The binder covers a mostly helical face of a bacterial DUF2202 domain-containing protein, where exposed tyrosines, leucines and alanines lie among charged side chains. It has three helices of its own and is 80 residues long.

Target sequence: MKTTQIVLALTVAVVTACSSDDGPTTTTVAVTTEVQAAMTAAIQDEYHAEETYLRVLADFGNTLPFYNVVYAEQRHSASLAALFERRGLPVPVSIWHLNNVPRFASVAAACAGAAGAEVANIALYDNALALTLPTDVRNVLTNNRRASLEKHLPAFEVCR

Starting binder: DEELERAFEQAHIENRLSNLRYVEAVRSERRDGPNIERAREEQKRAKAEFRAAARNLTDEEIDRLIERGSEKLRRRLARR

A model of the two together, with the target as the first chain:
Amino acid sequence: MKTTQIVLALTVAVVTACSSDDGPTTTTVAVTTEVQAAMTAAIQDEYHAEETYLRVLADFGNTLPFYNVVYAEQRHSASLAALFERRGLPVPVSIWHLNNVPRFASVAAACAGAAGAEVANIALYDNALALTLPTDVRNVLTNNRRASLEKHLPAFEVCR
Amino acid sequence: DEELERAFEQAHIENRLSNLRYVEAVRSERRDGPNIERAREEQKRAKAEFRAAARNLTDEEIDRLIERGSEKLRRRLARR
Repeated sequence: MKTTQIVLALTVAVVTACSSDDGPTTTTVAVTTEVQAAMTAAIQDEYHAEETYLRVLADFGNTLPFYNVVYAEQRHSASLAALFERRGLPVPVSIWHLNNVPRFASVAAACAGAAGAEVANIALYDNALALTLPTDVRNVLTNNRRASLEKHLPAFEVCR
Repeated sequence: DEELERAFEQAHIENRLSNLRYVEAVRSERRDGPNIERAREEQKRAKAEFRAAARNLTDEEIDRLIERGSEKLRRRLARR
């Protein structure tokens, strides 16, 4: 009964040819170009946060909010990537790397910048959630927004 | 399933360790170099393994296993 991205009633050949799992008979709902663009913007923003927070760790050493939150951003980009994969869409490659993300003068400045980035991330998710979305897409965006609002932003406000 | 939980815990721990190794490589070199590139590729592999291991678990199971694995990791790092 393992139903990881499931499409049901399929043969062994379907397992090799189909990217869906064998759970309920429902199939993954296709996304419009507008929704796919919103998903792309979301995953690039998570990649940006990940790389920015790795930059902070490299500059100042291991600090608890950044070390834990960078991993949370990796979880968020993974859940978004799964939405692309279920649909046979190419997963966007990060445009962010060590040398094109912000650097900060201090840990406190990094926390202030990260708090601002989390606010922007929440707004990005609010805009995407205003669209008509397949249920799996809506659930991922809602969960990621919740983490930014309820966990990441408060953590960075403490250290700013 | 105990086997799935163990695989996820290992993937979770390895993902977090790969982040530390990447950070250490960057701190020891002032520019992109072979050590940074190797650490980035290891991080990419660890992230892919995490995605694969997470695929078969509920959000509740994932959260519980992350908490447990993070405690193990904290103890491992404290002993170094």

Every structure here is a prediction, and each outcome reflects a computed assessment of the interface rather than a measurement. Substituted residues are always the binder's, and each variant is built on and compared with the running best, initially the starting design.

## Positions 26 and 51

Valine 26 goes to glutamine and arginine 51 to isoleucine. Val26, on helix 1, rests against the target's Ala58 and Leu98, while Arg51, on helix 2, lies over its Ala78 and Ala81 and forms a salt bridge with its Glu85. Computed binding drops sharply, and no reliable complex emerges. Either a polar group in a hydrophobic spot or the missing charge could be responsible.

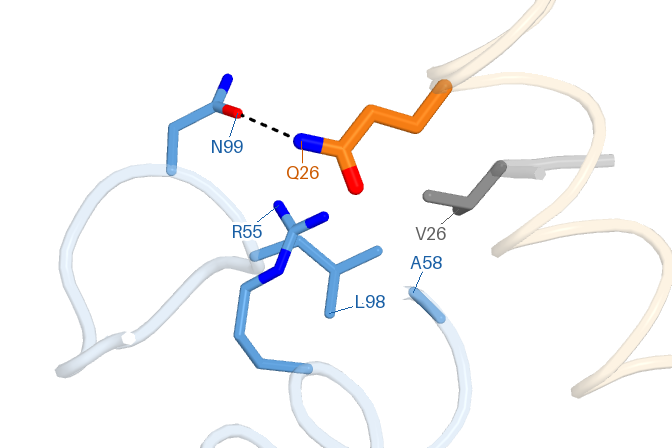
Valine 26 to glutamine near the target's Ala58 and Leu98, with the old side chain gray, the new one orange and target residues blue. Here and below, any dashes link polar atoms that lie close in one sampled model; the text goes by what most predictions agree on, which may be fewer bonds.

## Position 51

Arginine 51, the partner of the target's Glu85, changes to lysine. This is predicted to weaken binding greatly, leaving the binder's placement uncertain. Positive charge alone is apparently insufficient; arginine's reach and broad guanidinium group probably matter.

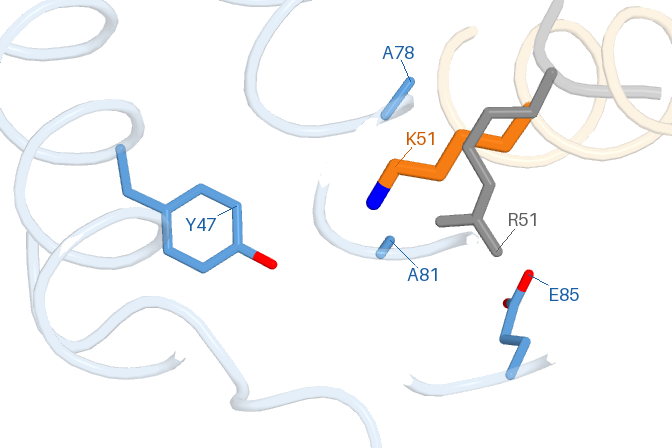
Arginine 51 to lysine, with the target's Ala78, Ala81 and Glu85.

## Positions 20 and 23

Leucine 20 becomes isoleucine and valine 23 becomes methionine. These helix 1 residues touch the target's Tyr67 and Leu57, respectively. The calculation strongly disfavors the pair and yields no dependable pose. Both remain hydrophobic, so shape may be the difficulty at one site or both.

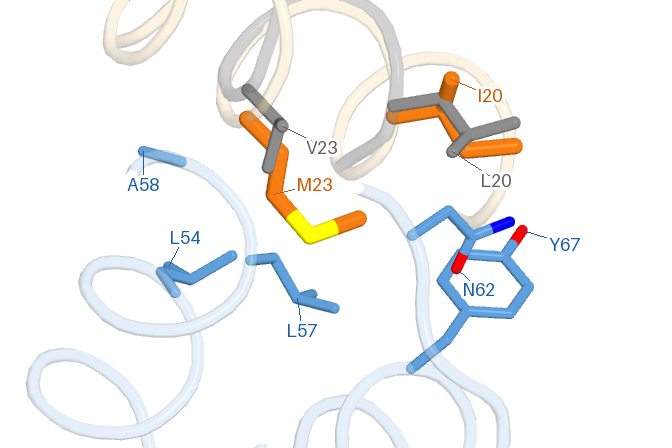
Leucine 20 to isoleucine and valine 23 to methionine, laid onto the earlier design's pose near the target's Tyr67 and Leu57.

## Positions 27 and 56

Arginine 27 goes to histidine and asparagine 56 to tryptophan. Arg27 lies against the target's Ala58 and Gly61 and hydrogen-bonds to the Ala58 backbone; Asn56 has no consistent contact. The variant is a much poorer predicted binder, with no trustworthy pose. Histidine may fall short of that backbone, though the tryptophan could also contribute.

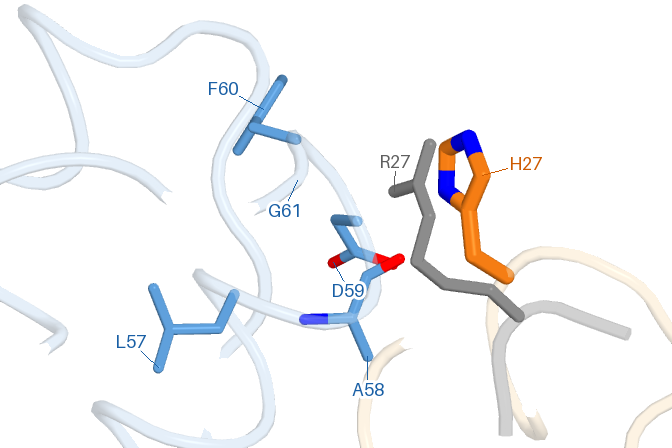
Arginine 27 to histidine beside the target's Ala58 and Gly61.

## Position 27

Arginine 27, with its hydrogen bond to the target's backbone, is now replaced by lysine. Computed binding goes down. Lysine still touches Ala58 but loses that bond and the Gly61 contact, suggesting that the guanidinium group is what secures this helix end of the target.

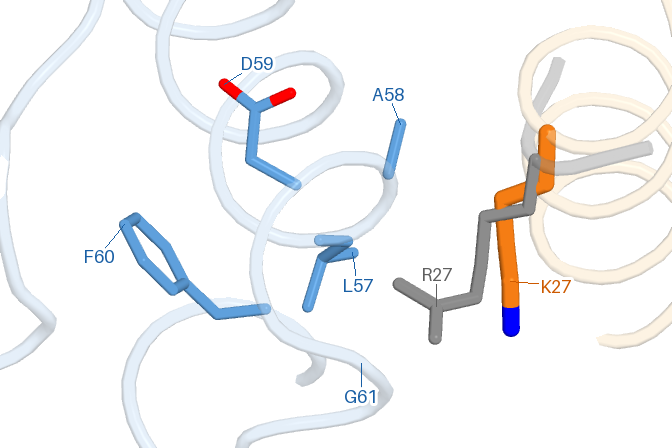
Arginine 27 to lysine, with target residues Leu57 through Gly61.

## Positions 43 and 50

On helix 2, glutamine 43 becomes phenylalanine and phenylalanine 50 becomes methionine. Gln43 only grazes the target's Leu54 and Gln74, whereas Phe50 sits against its Tyr71 and Arg75. Predicted binding is far weaker. Phe43 reaches Leu54, but Met50 makes no lasting contact, and the binder's His12 and Asn15 lose interactions with Tyr71. Removing the ring at 50 plausibly loosens this cluster, though the substitutions are not separated.

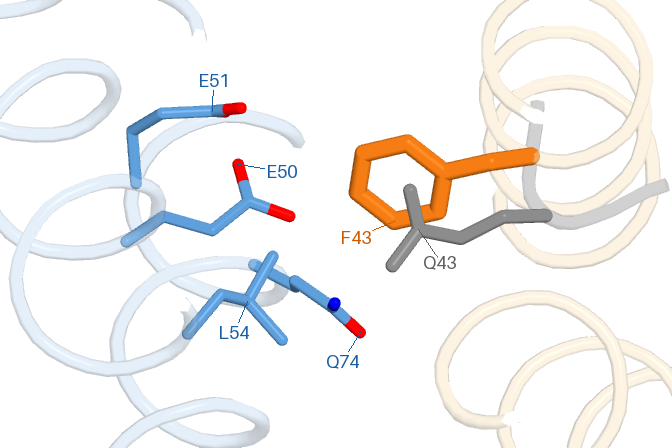
Glutamine 43 to phenylalanine near the target's Leu54 and Gln74.

## Positions 16 and 57

Arginine 16 changes to lysine and leucine 57 to arginine. Arg16, on helix 1, lies against the target's Tyr67 and Tyr71, hydrogen-bonds to Asn68 and shares a backbone hydrogen bond with Tyr67. The binder's Leu57 is a loop residue without steady target contact. The pair is heavily disfavored by the calculation, and the docking becomes unreliable. Lysine may be unable to combine aromatic packing with hydrogen bonding as arginine does, or the loop may be disturbed.

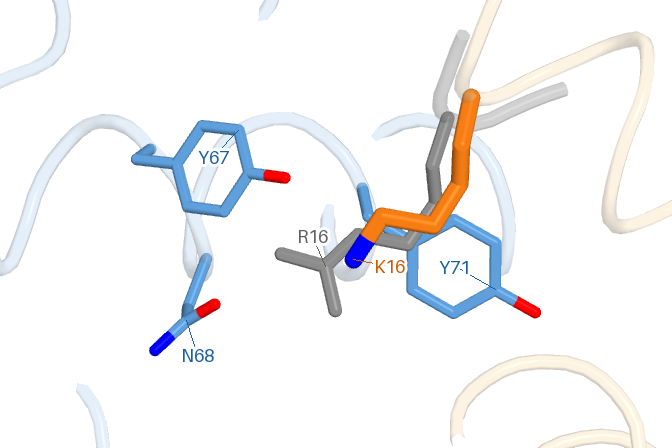
Arginine 16 to lysine, with the target's Tyr67, Asn68 and Tyr71.

## Positions 16 and 56

Arginine 16 goes to methionine at the same target tyrosines, and the noncontacting asparagine 56 goes to serine. Computed binding falls steeply, without a credible pose. Methionine keeps length but cannot donate a side-chain hydrogen bond to Asn68, a possible cause that cannot be disentangled from the serine.

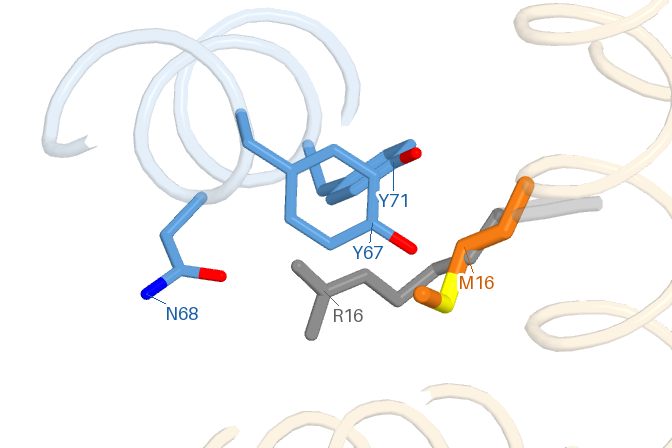
Arginine 16 to methionine amid the target's Tyr67, Asn68 and Tyr71.

## Positions 51 and 56

Arginine 51, which spans the target's alanines to reach Glu85, becomes leucine, while asparagine 56, off the interface, becomes glycine. These are predicted to weaken binding severely, and the complex is poorly defined. Glycine may destabilize helix 2, but the result fits a need for arginine already suggested by lysine at 51.

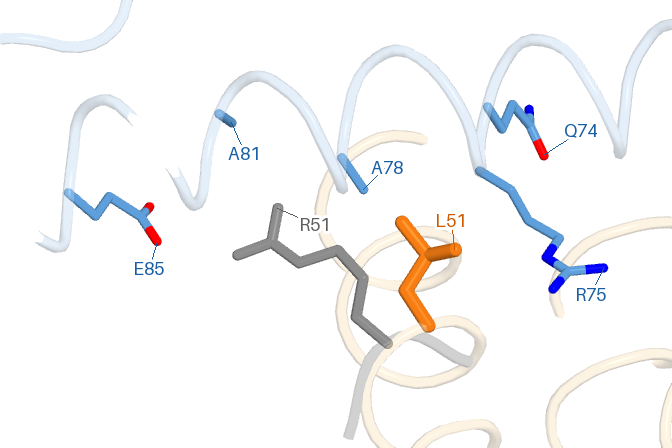
Arginine 51 to leucine near the target's Ala78, Ala81 and Glu85.

## Positions 4 and 20

Leucine 4 and leucine 20 each change to glutamate. Only Leu20 steadily touches the target, at Tyr67. The result is a poorer predicted binder. Glu4 stays clear, Glu20 merely brushes Tyr67, and the binder's Arg16 loses its bond to Asn68. A carboxylate is probably a poor replacement for leucine against an aromatic ring.

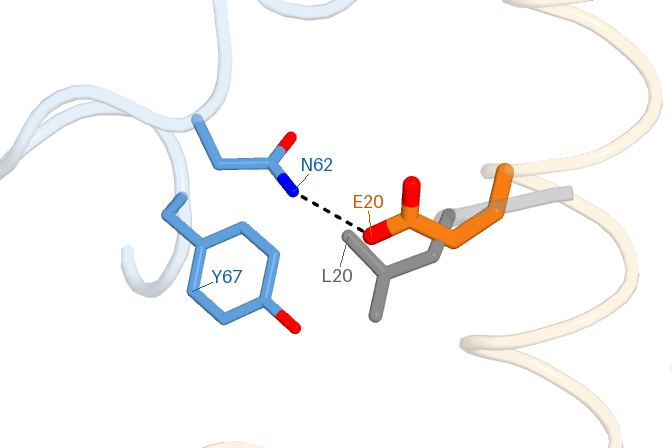
Leucine 20 to glutamate beside the target's Asn62 and Tyr67.

## Positions 19 and 57

Asparagine 19 goes to serine and the loop's leucine 57 to asparagine. Asn19, on helix 1, hydrogen-bonds to the target's Gln74; the leucine has no regular target partner. The calculation disfavors this by a wide margin and cannot place the binder reliably. Serine may be too short for Gln74, although the loop substitution clouds the interpretation.

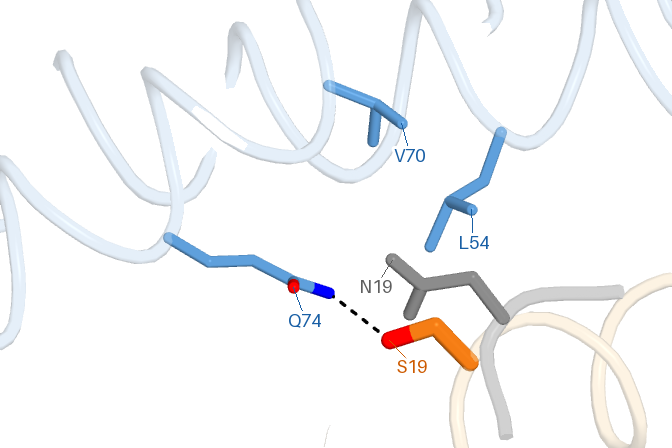
Asparagine 19 to serine, with the target's Leu54, Val70 and Gln74.

## Positions 41 and 54

Glutamate 41 becomes arginine and alanine 54 becomes methionine. Neither helix 2 residue has a steady hold on the target. Computed binding goes up, and this becomes the running best. Arg41 remains out of contact, while Met54 reaches the target's Arg75 and Ala78. That extra nonpolar packing is the likelier explanation, though neither substitution is tested alone.

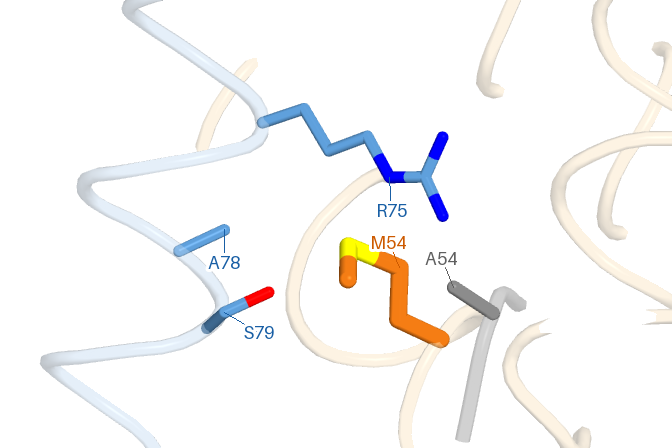
Alanine 54 to methionine near the target's Arg75, Ala78 and Ser79.

## Positions 47 and 59

Lysine 47 goes to leucine and aspartate 59 to phenylalanine. Lys47, on helix 2, pairs with the target's Glu50 and leans on Gln74; Asp59, on helix 3, hydrogen-bonds to its Asn143 in the running best. Together they are predicted to weaken binding. Phe59 settles against Asn139, Val140 and Asn143, while Leu47 keeps Gln74 but gives up the salt bridge, a plausible cost.

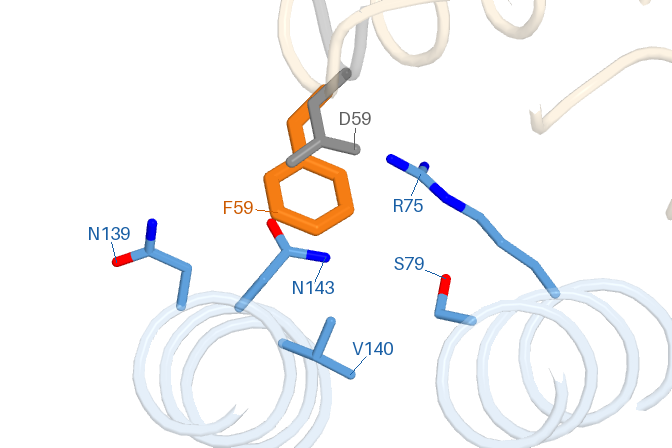
Aspartate 59 to phenylalanine, with the target's Asn139, Val140 and Asn143.

## Position 59

Aspartate 59 to phenylalanine is made alone, removing the side chain that bonds to the target's Asn143. The calculation favors it, and it is carried forward. The ring again covers Asn139, Val140 and Asn143, apparently gaining more from burial than the hydrogen bond supplied. This also pins the preceding loss on leucine at 47.

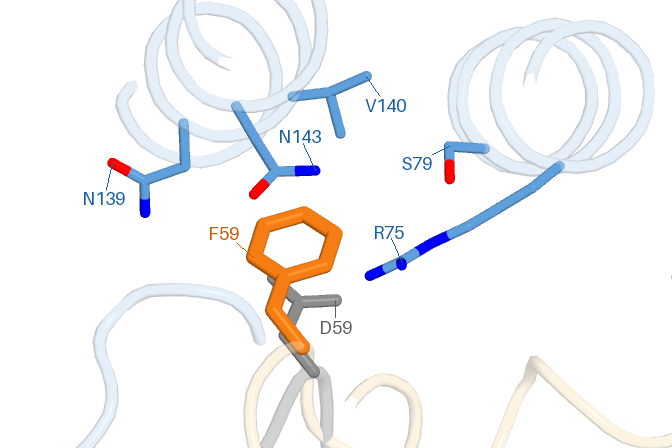
Aspartate 59 to phenylalanine by the target's Arg75, Asn139, Val140 and Asn143.

## Position 19

Asparagine 19, hydrogen-bonded to the target's Gln74, changes to histidine. This is a far poorer predicted binder, with no convincing pose. Taken with the serine variant, it suggests that the site needs an amide of asparagine's size, and that polarity alone will not do.

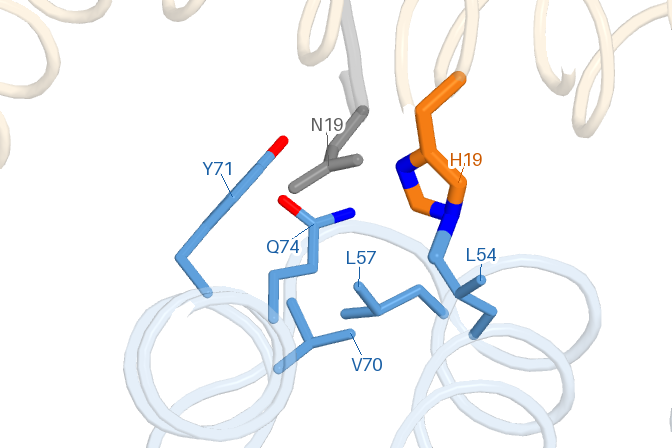
Asparagine 19 to histidine near the target's Val70, Tyr71 and Gln74.

## Positions 22 and 47

Tyrosine 22 and lysine 47 both become phenylalanine. Tyr22, on helix 1, currently touches the target's Leu98, and Lys47 contacts its Glu50 and Gln74. Computed binding is essentially unchanged, and the running best stands. Phe22 meets Leu54 as well as Leu98, while Phe47 lies along Gln74, Ser77 and Ala78. The added packing may offset the lost salt bridge.

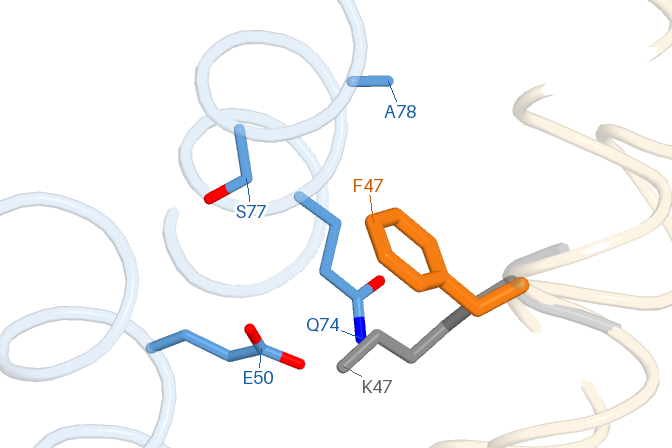
Lysine 47 to phenylalanine, with the target's Glu50, Gln74, Ser77 and Ala78.

## Positions 22 and 31

Tyrosine 22, against the target's Leu98, goes to phenylalanine, and arginine 31, a loop residue without steady contact, goes to aspartate. The pair is predicted to strengthen binding, and both join the running best. Phe22 touches Leu54 and Leu98, where a ring without a hydroxyl plausibly fits better. Asp31 finds no lasting partner, but its charge could contribute indirectly.

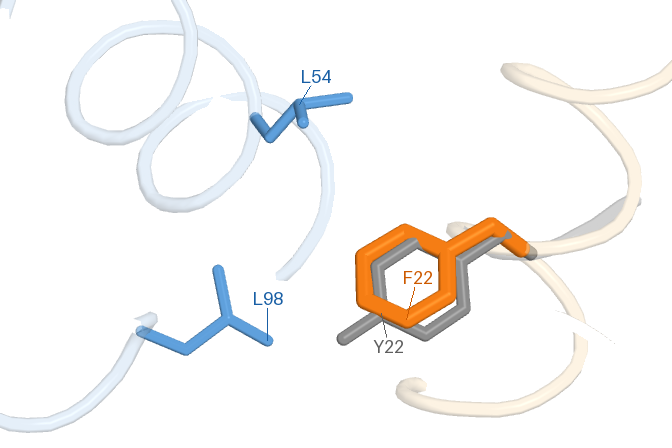
Tyrosine 22 to phenylalanine beside the target's Leu54 and Leu98.

## Positions 43 and 59

Glutamine 43 becomes phenylalanine and phenylalanine 59 returns to aspartate. Gln43 skims the target's Glu50, Leu54 and Gln74, while Phe59 covers its Asn139, Val140 and Asn143. Computed binding declines. Phe43 contacts Leu54 and Gln74, and Asp59 bonds to Arg75 and Asn143, but the binder's Phe50 loses Arg75. Losing the ring at 59 probably hurts, although Phe43 may share responsibility.

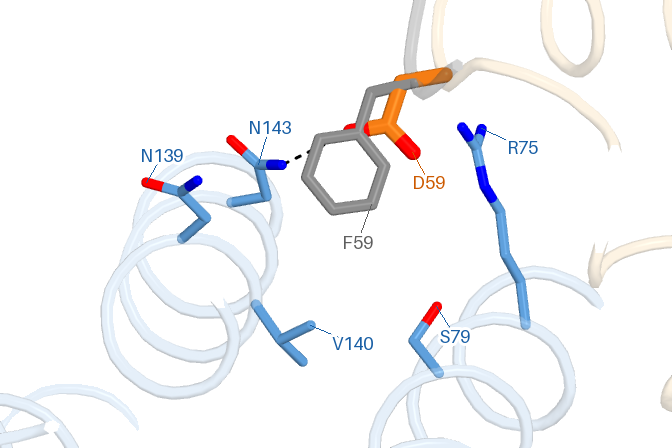
Phenylalanine 59 to aspartate near the target's Arg75, Asn139, Val140 and Asn143.

## What the target wants

The best design overall carries Phe22, Asp31, Arg41, Met54 and Phe59, and is a much better predicted binder than the start, with a confidently modelled interface.

Final binder: DEELERAFEQAHIENRLSNLRFVEAVRSERDDGPNIERARREQKRAKAEFRAAMRNLTFEEIDRLIERGSEKLRRRLARR

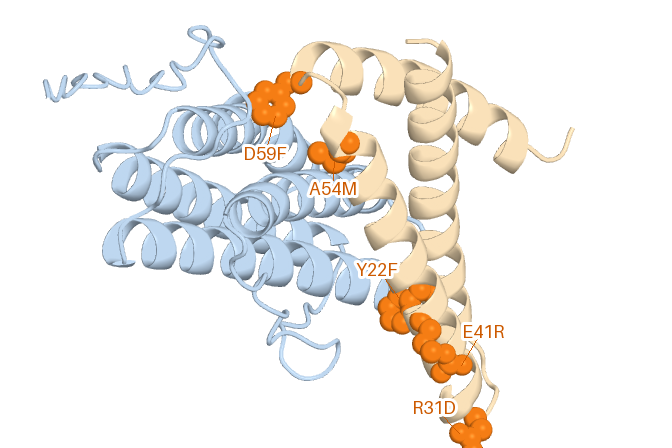
The final complex, with the target pale blue, the binder pale orange and side chains that differ from the start as orange spheres.

The predictions favor keeping the polar anchors exact. Single substitutions support binder Arg51 at the target's Glu85, Arg27 at its Ala58 backbone and Asn19 at its Gln74. Paired substitutions suggest, less firmly, keeping Arg16 and Phe50 around the target's Tyr71, and hydrophobic Leu20, Val23 and Val26 along helix 1. At 47, lysine pairs with the target's Glu50 and is favored over leucine, though phenylalanine may be tolerated.

Predicted gains accompany nonpolar packing around this core: most clearly phenylalanine at 59 against the target's Asn139, Val140 and Asn143, and probably methionine at 54 over its Arg75 and Ala78 and phenylalanine at 22 against its leucines. The calculations argue against treating lysine as a stand-in for the anchoring arginines, resizing Asn19, or putting polar groups where hydrophobic side chains already pack.